Biochemist: The target is a YfcL family protein from Gammaproteobacteria: MTLEQTEQIIDQFVANILANGSDDELFASGYLQGHLDLILKGSQQAQHSFEQFMQRMEQSLSDAYGKNELSQIDRKLVEHCWSELKVKIC

The starting nanobody, numbered sequentially along its chain, is: QVQLVESGGGSVQAGGSLRLSCAASGSISSFNLMGWYRQAPGKQRELVAAINSGGRPHYADFVKGRFTISRDNAKNTVYLQMNSLKPEDTAVYYCKALVRSTNPDDRYRSYWGQGTQVTVSS

In silico complex, binder last:
């Protein structure tokens, strides 16, 4: 999987939620997209492999969860959204 | 209470331009998503453009570079610049925002404006 192919899949995933998603899905995908945009841009600039991009994404989310900025419910929504997206890009 | 107020609609000739604005007010702690949807008579409401809290835009395929969404977080306002308008762009345009209130137990919820009419004549 190239990072360009990954970006295209992410864009379609978010587009479907924007068109048809619940409020919870809109929230979770928006939160997730903030991390994706930052990490993907950085990995493209550094010419990272897909595996390096994925490791950086997992670390970015783990660091955010450790800051306790999300309620337990909101964290579960973000985790579920990430799980759904990973099925499509892995 | 959160309210969204659209403005900037109206009638123009094909090829013309309009700029829509949507201002949010009320007890708001944060925004996640802001966007524009449209509904023409006899059709279902469809996404036009959305912009997330980080400023990343998304556009429906039919936009094809003609519209630009932007936001001013200091004013809680989202804009849609509409250029090269076509008769098929005639619709009521609705603003939507995903908002969390100042109540810490509240979750993000969608709010809709009442809509603003855009009419593009041949």
């Amino acid at each position: 999987m190239t990072l360009e192919q990954t970006e295209q899949i992410i864009d379609q995933f978010v587009a479907n939620i924007l068109a048809n998603g619940s409020d919870d899905e809109l929230f979770a995908s928006g939160y997730l997209q903030g991390h994706l945009d930052l990490i993907l841009k950085g990995s493209q600039q550094a010419q990272h492999s897909f595996e390096q991009f994925m490791q950086r994404m997992e670390q970015s989310l783990s660091d955010a969860y450790g800051k306790n900025e999300l309620s337990q419910i909101d964290r579960k929504l973000v985790e579920h959204c990430w799980s759904e997206l990973k099925v499509k890009i892995c | 209470q959160v309210q969204l107020v659209e403005s900037g609609g109206g009638s123009v000739q094909a090829g013309g331009s309009l700029r829509l604005s949507c201002a949010a007010s009320g007890s708001i702690s944060s925004f996640n998503l802001m966007g524009w949807y449209r509904q023409a008579p006899g059709k279902q409401r469809e996404l036009v453009a959305a912009i997330n809290s980080g400023g990343r835009p998304h556009y429906a395929d039919f936009v094809k570079g003609r519209f630009t969404i932007s936001r001013d977080n200091a004013k809680n306002t989202v804009y849609l610049q509409m250029n090269s308008l076509k008769p098929e762009d005639t619709a009521v345009y609705y603003c939507k925002a995903l908002v969390r209130s100042t109540n810490p137990d509240d979750r993000y919820r969608s709010y809709w404006g009442q809509g603003t009419q855009v009419t593009v004549s041949s």

Structural biologist: All structures and binding effects here are predictions, not measurements.

Biochemist: Would the R56K/Y108D/S110T mutant bind less well than the starting sequence?

Structural biologist: Yes, it is predicted to bind less well. Binder Lys56 keeps the salt bridges to target Asp11 and Asp37 but loses arginine's packing against Gln33 and Asp37. Binder Thr110 loses a backbone hydrogen bond to target Asp23, and Asp108 in CDR3 puts a charge against target Phe27, probably a poor match.

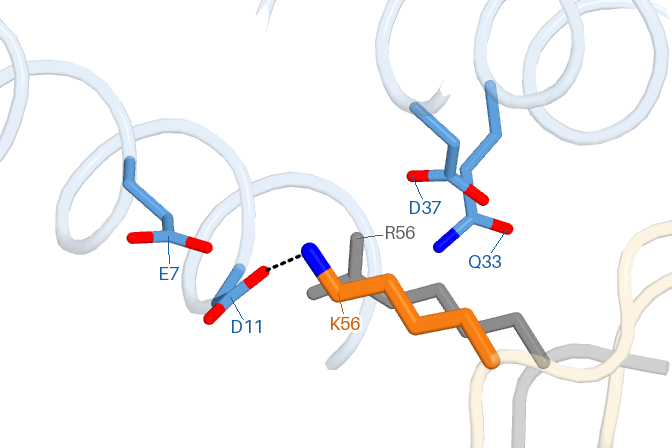
R56K near target Glu7, Asp11, Gln33 and Asp37, with the old side chain gray, the new orange and target residues blue. Only one of the repeated predictions is pictured each time, with dashes for its possible hydrogen bonds; only those that persist from model to model count as bonds in the text.

Biochemist: Does L33V/A50E/L98N retain less affinity than the parent sequence?

Structural biologist: Yes, far less in the prediction. Binder Val33 hardly reaches target Leu18, while Glu50 in CDR2 presses an acid against that hydrophobic residue. Binder Asn98 keeps target Leu26 but loses Asp23 and Phe27. Together they probably erode the nonpolar interface.

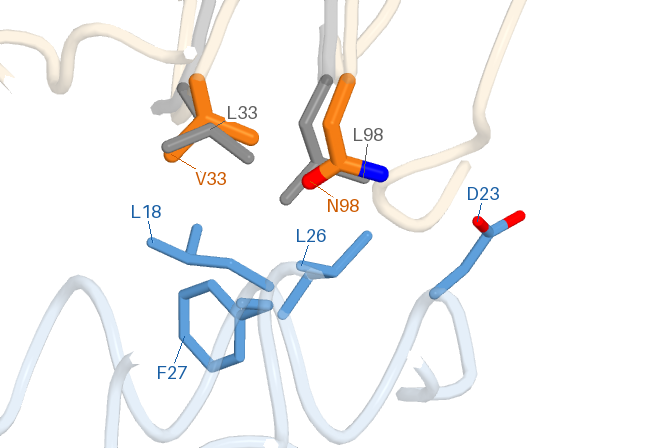
L98N and L33V with target Leu18, Asp23, Leu26 and Phe27.

Biochemist: Is R56Q/L98F/Y108T an improvement or a regression in binding?

Structural biologist: A large predicted regression. The binder's neutral Gln56 cannot form salt bridges with target Asp11 and Asp37, and its Thr108 lets go of target Phe27. Binder Phe98 keeps leucine's partners, but the pose shifts.

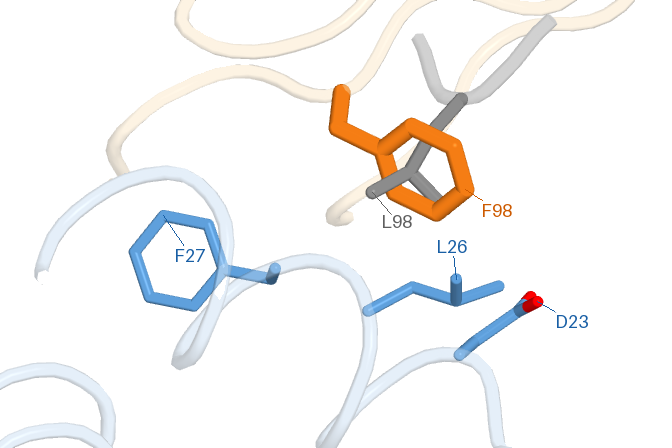
L98F with target Asp23, Leu26 and Phe27.

Biochemist: Does R56K/Y108I show enhanced affinity over the parent sequence?

Structural biologist: No, predicted affinity is diminished. Binder Lys56 again keeps the salt bridges without the packing. Binder Ile108 fails to hold target Phe27, suggesting that hydrophobicity alone cannot replace tyrosine's ring.

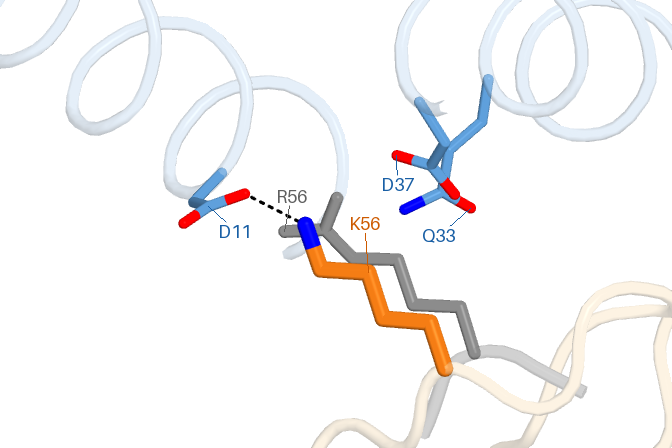
R56K with target Asp11, Gln33 and Asp37.

Biochemist: Can you tell me whether K96M/L98W/R107Y damages the interface?

Structural biologist: Yes, binding is expected to suffer greatly. The mutant cannot be placed reliably on the target, so its contacts are unknown. Tryptophan may be too bulky where binder Leu98 meets target Leu26 and Phe27, but any of these CDR3 replacements could be responsible.

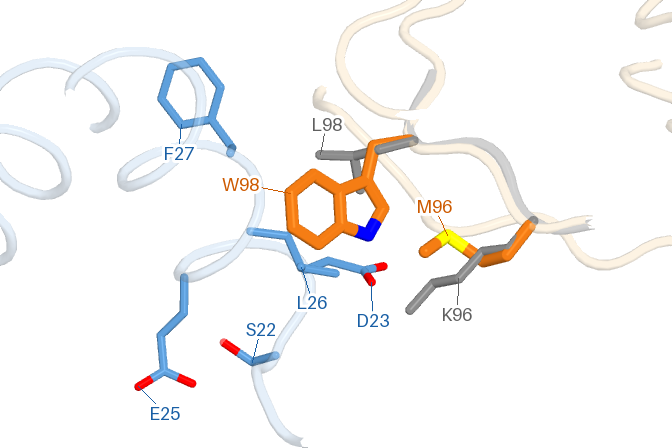
L98W and K96M, overlaid on the parent's pose, with target Ser22, Asp23, Glu25, Leu26 and Phe27.

Biochemist: Would N52S/R56K bind less well than the parent sequence?

Structural biologist: No, about as well, as modelled, so the parent stays. Binder Ser52, like asparagine, only grazes target Gln33, and binder Lys56 keeps the salt bridges. This hints that the earlier lysine mutants suffer more from losing binder Tyr108, though Ser52 could be compensating here.

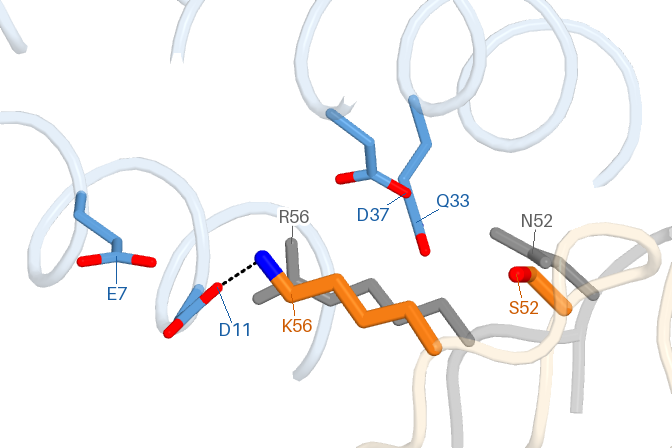
R56K and N52S with target Glu7, Asp11, Gln33 and Asp37.

Biochemist: Does N32L/H58T retain less affinity?

Structural biologist: No, it is predicted to hold more, and becomes the parent sequence. In CDR1, Leu32 packs against target Phe27, which asparagine only brushes. Binder Thr58 keeps target Ala15 and Leu18, and binder Arg56 gains a salt bridge to target Glu7. Either replacement could be helping.

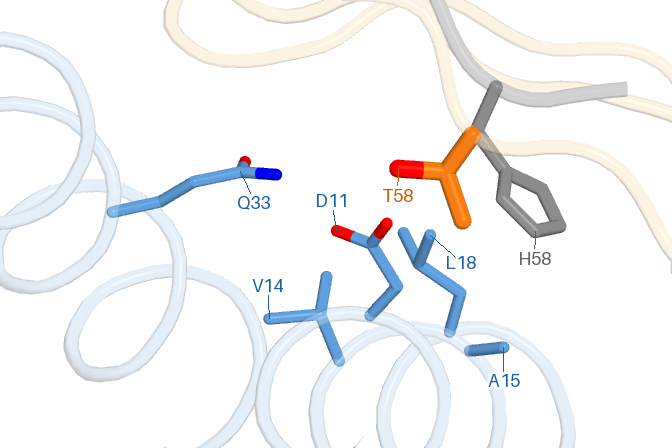
H58T with target Asp11, Val14, Ala15, Leu18 and Gln33.

Biochemist: Is A50P/K96R an improvement or a regression?

Structural biologist: Neither; predicted binding is on par, and the parent stays. Binder Pro50 rests on target Leu18 as alanine does. Binder Arg96 gains a salt bridge to target Asp23, perhaps offset by losing the one to target Glu7.

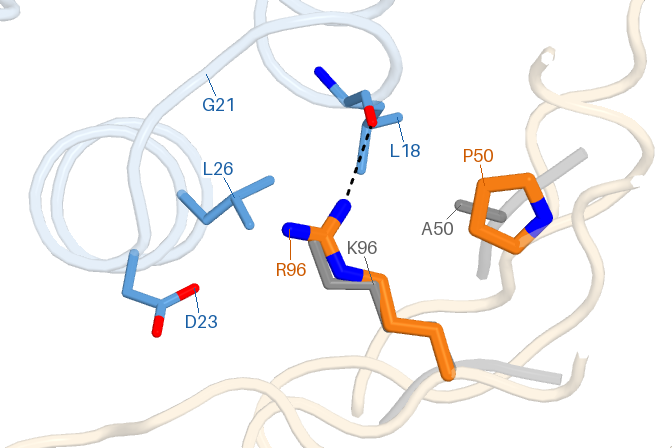
K96R and A50P with target Leu18, Gly21, Asp23 and Leu26.

Biochemist: Does S30D/G54T/R107S show enhanced affinity?

Structural biologist: Yes, computed affinity is enhanced, and all three carry forward. Thr54 in CDR2 adds a hydrogen bond and packing with target Asp37, where glycine makes no lasting contact. Binder Ser107 gives up salt bridges to target Asp24 and Asp74, while binder Lys96 gains one to target Asp23. Binder Asp30 has no stable partner.

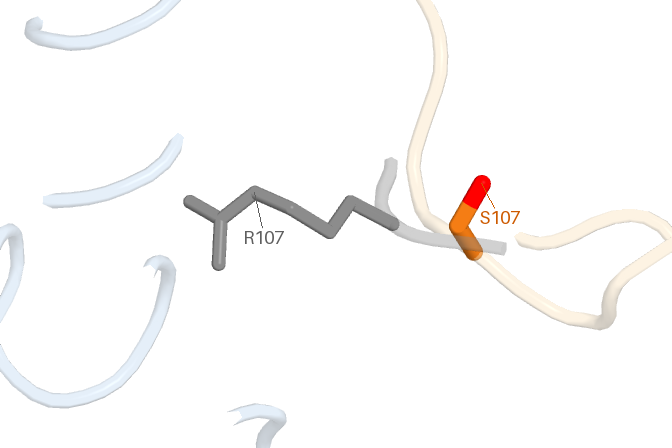
R107S, with the old binder overlaid on the new pose and no target residue close enough to draw.

Biochemist: Does S101G/T102A damage the interface?

Structural biologist: Yes, binding is predicted to suffer. Neither CDR3 position holds the target before or after, so contacts don't explain it. Glycine might loosen the loop.

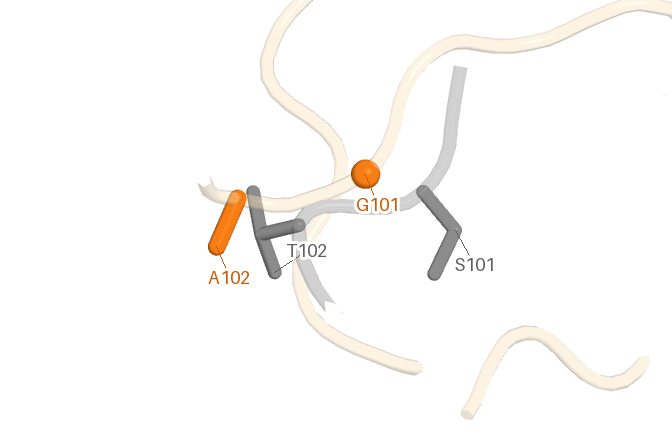
S101G and T102A, with no target residue close enough to draw.

Biochemist: Would T58V/R100H bind less well than the parent sequence?

Structural biologist: Yes, less well in the prediction. Binder Val58 keeps threonine's contacts. Binder His100 trades a hydrogen bond to target Glu69's backbone for packing against target Tyr31 and Leu70, while binder Leu98 loses target Phe27. That exchange may be unfavorable.

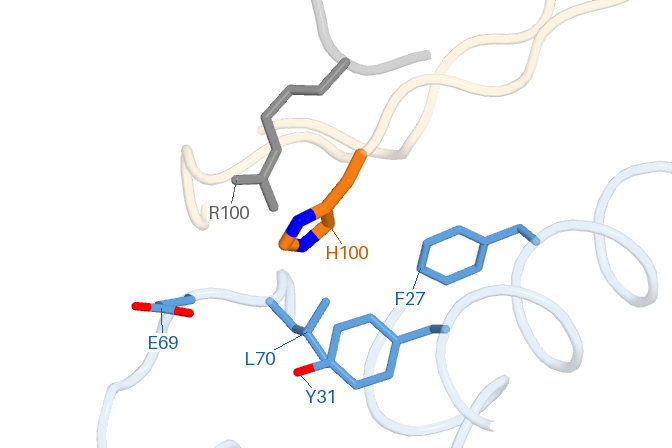
R100H with target Phe27, Tyr31, Glu69 and Leu70.

Biochemist: Does L32N/Y108E retain less affinity?

Structural biologist: Yes, it is expected to retain less. Binder Asn32 hydrogen-bonds to target Phe27's backbone but loses leucine's packing against Phe27 and Tyr31. Binder Glu108 also releases Phe27. This aromatic patch seems to prefer nonpolar cover.

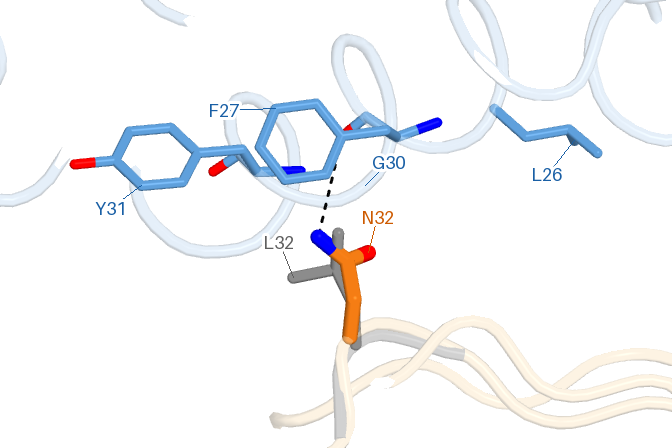
L32N with target Leu26, Phe27, Gly30 and Tyr31.

Biochemist: Is L33W/T58D/L98F an improvement or a regression?

Structural biologist: A large regression in modelled binding. Binder Trp33 adds contact with target Leu26, and binder Phe98 with target Asp23. However, binder Asp58 loses target Ala15 and sets a charge against Leu18, and the salt bridge to target Glu7 disappears. That charge, or crowding by the rings, may outweigh the gains.

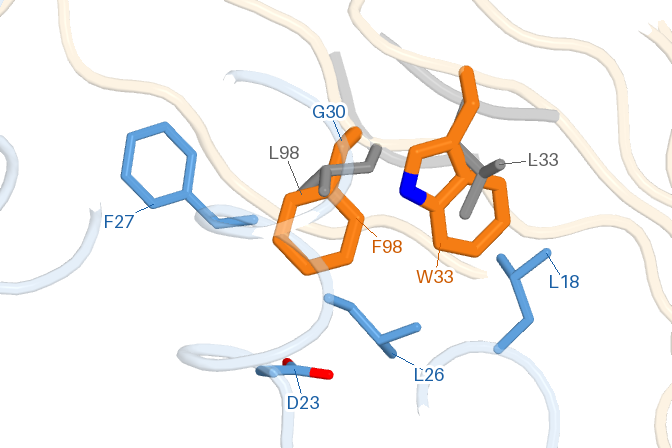
L98F and L33W with target Leu18, Asp23, Leu26, Phe27 and Gly30.

Biochemist: Does L33F/N103S/D105R show enhanced affinity?

Structural biologist: Yes, predicted affinity is enhanced, and this becomes the parent sequence. Binder Phe33 spans target Leu18 and Leu26, whereas leucine reaches only Leu18. Ser103 and Arg105 in CDR3 make no persistent contact, though added positive charge could suit this acidic target, so the ring cannot take sole credit.

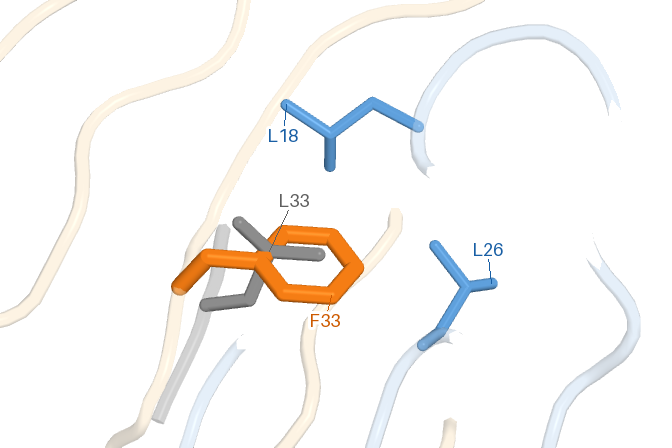
L33F with target Leu18 and Leu26.

Biochemist: Can you tell me whether F33K/Y108F damages the interface?

Structural biologist: Yes, predicted binding suffers badly. Binder Lys33 loses target Leu26 and brings a charge toward Leu18. Binder Phe108 keeps target Phe27 but exchanges Tyr31 and Leu70 for Asp23 and Asp24, probably poorer neighbors for a nonpolar ring.

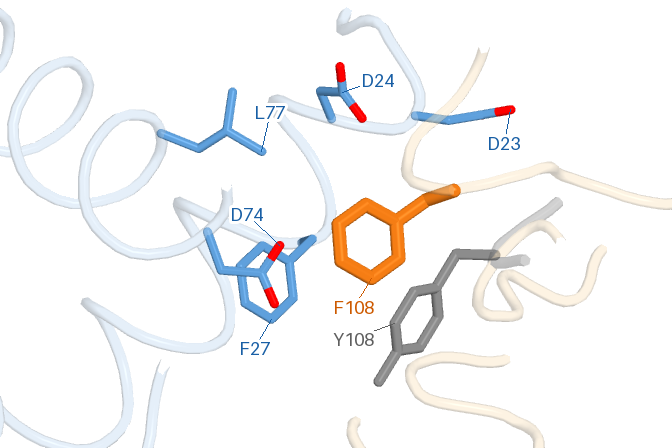
Y108F, with the old binder overlaid on the new pose, near target Asp23, Asp24, Phe27, Asp74 and Leu77.

Biochemist: Would N52F/L98Y/Y108T bind less well than the parent sequence?

Structural biologist: Yes, far less well, as computed. The binder's Phe52 and Tyr98 gain contacts, but Phe52 sacrifices hydrogen bonds to target Gln33 and Asp37. Binder Thr108 abandons target Phe27, Tyr31 and Leu70. The extra packing apparently cannot repay those losses.

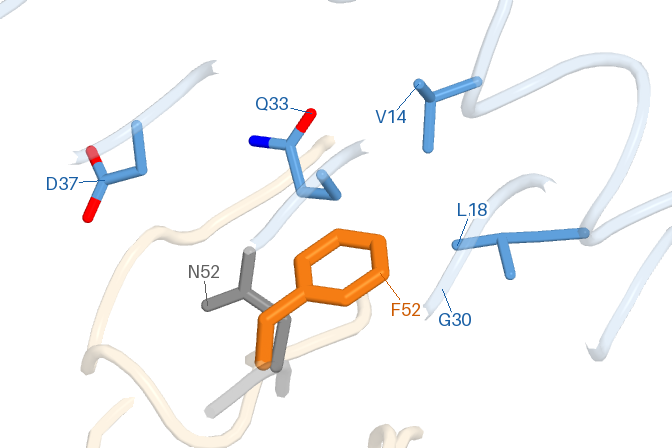
N52F with target Val14, Leu18, Gly30, Gln33 and Asp37.

Biochemist: Does T58M/S110Q retain less affinity?

Structural biologist: Yes, far less is predicted. Binder Met58 keeps target Leu18 but swaps Ala15 for Val14, and binder Gln110 loses serine's hydrogen bond to target Asp23. Both sites may fit short side chains better.

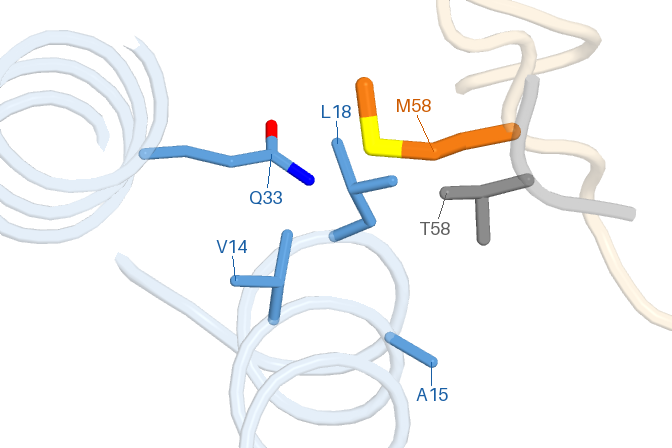
T58M with target Val14, Ala15, Leu18 and Gln33.

Biochemist: Is T54G/R105D an improvement or a regression?

Structural biologist: A large predicted regression. Binder Gly54 loses the hydrogen bond to target Asp37 and the packing against Asp37 and Leu38. Binder Asp105 has no stable contact but restores negative charge. This supports a role for threonine without isolating it.

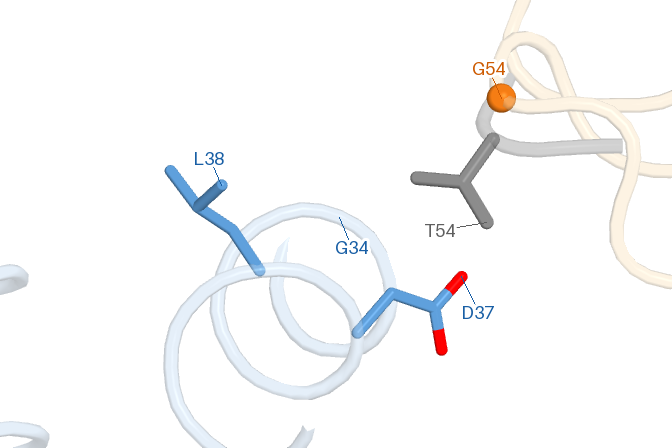
T54G with target Gly34, Asp37 and Leu38.

Biochemist: Which design is best overall?

Structural biologist: The one carrying S30D/N32L/L33F/G54T/H58T/N103S/D105R/R107S, with a confidently modelled interface and far better predicted binding than the start: QVQLVESGGGSVQAGGSLRLSCAASGSISDFLFMGWYRQAPGKQRELVAAINSTGRPTYADFVKGRFTISRDNAKNTVYLQMNSLKPEDTAVYYCKALVRSTSPRDSYRSYWGQGTQVTVSS

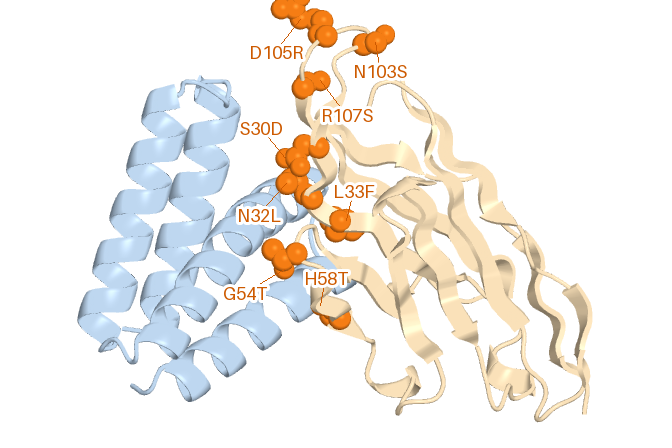
The final complex, target pale blue and binder pale orange, with side chains that differ from the start as orange spheres.

Biochemist: What does this target want from a binder?

Structural biologist: The predictions favor nonpolar cover for its helices. The binder's Phe33, Leu47, Ala50 and compact Thr58 surround target Leu18, whose backbone accepts a hydrogen bond from binder Tyr37. The binder's Leu32, Leu98 and Tyr108 enclose target Phe27.

For the target's acids, they favor positive charges and short hydrogen-bonding side chains: binder Arg56 for target Glu7, Asp11 and Asp37, binder Asn52 and Thr54 for target Asp37, and binder Lys96 and Ser110 for target Asp23.

They disfavor charges against the hydrophobic patches, replacing binder Tyr108 or Leu98, and adding bulk at the expense of hydrogen bonds. Since every mutant combines replacements, each single-position preference remains an inference.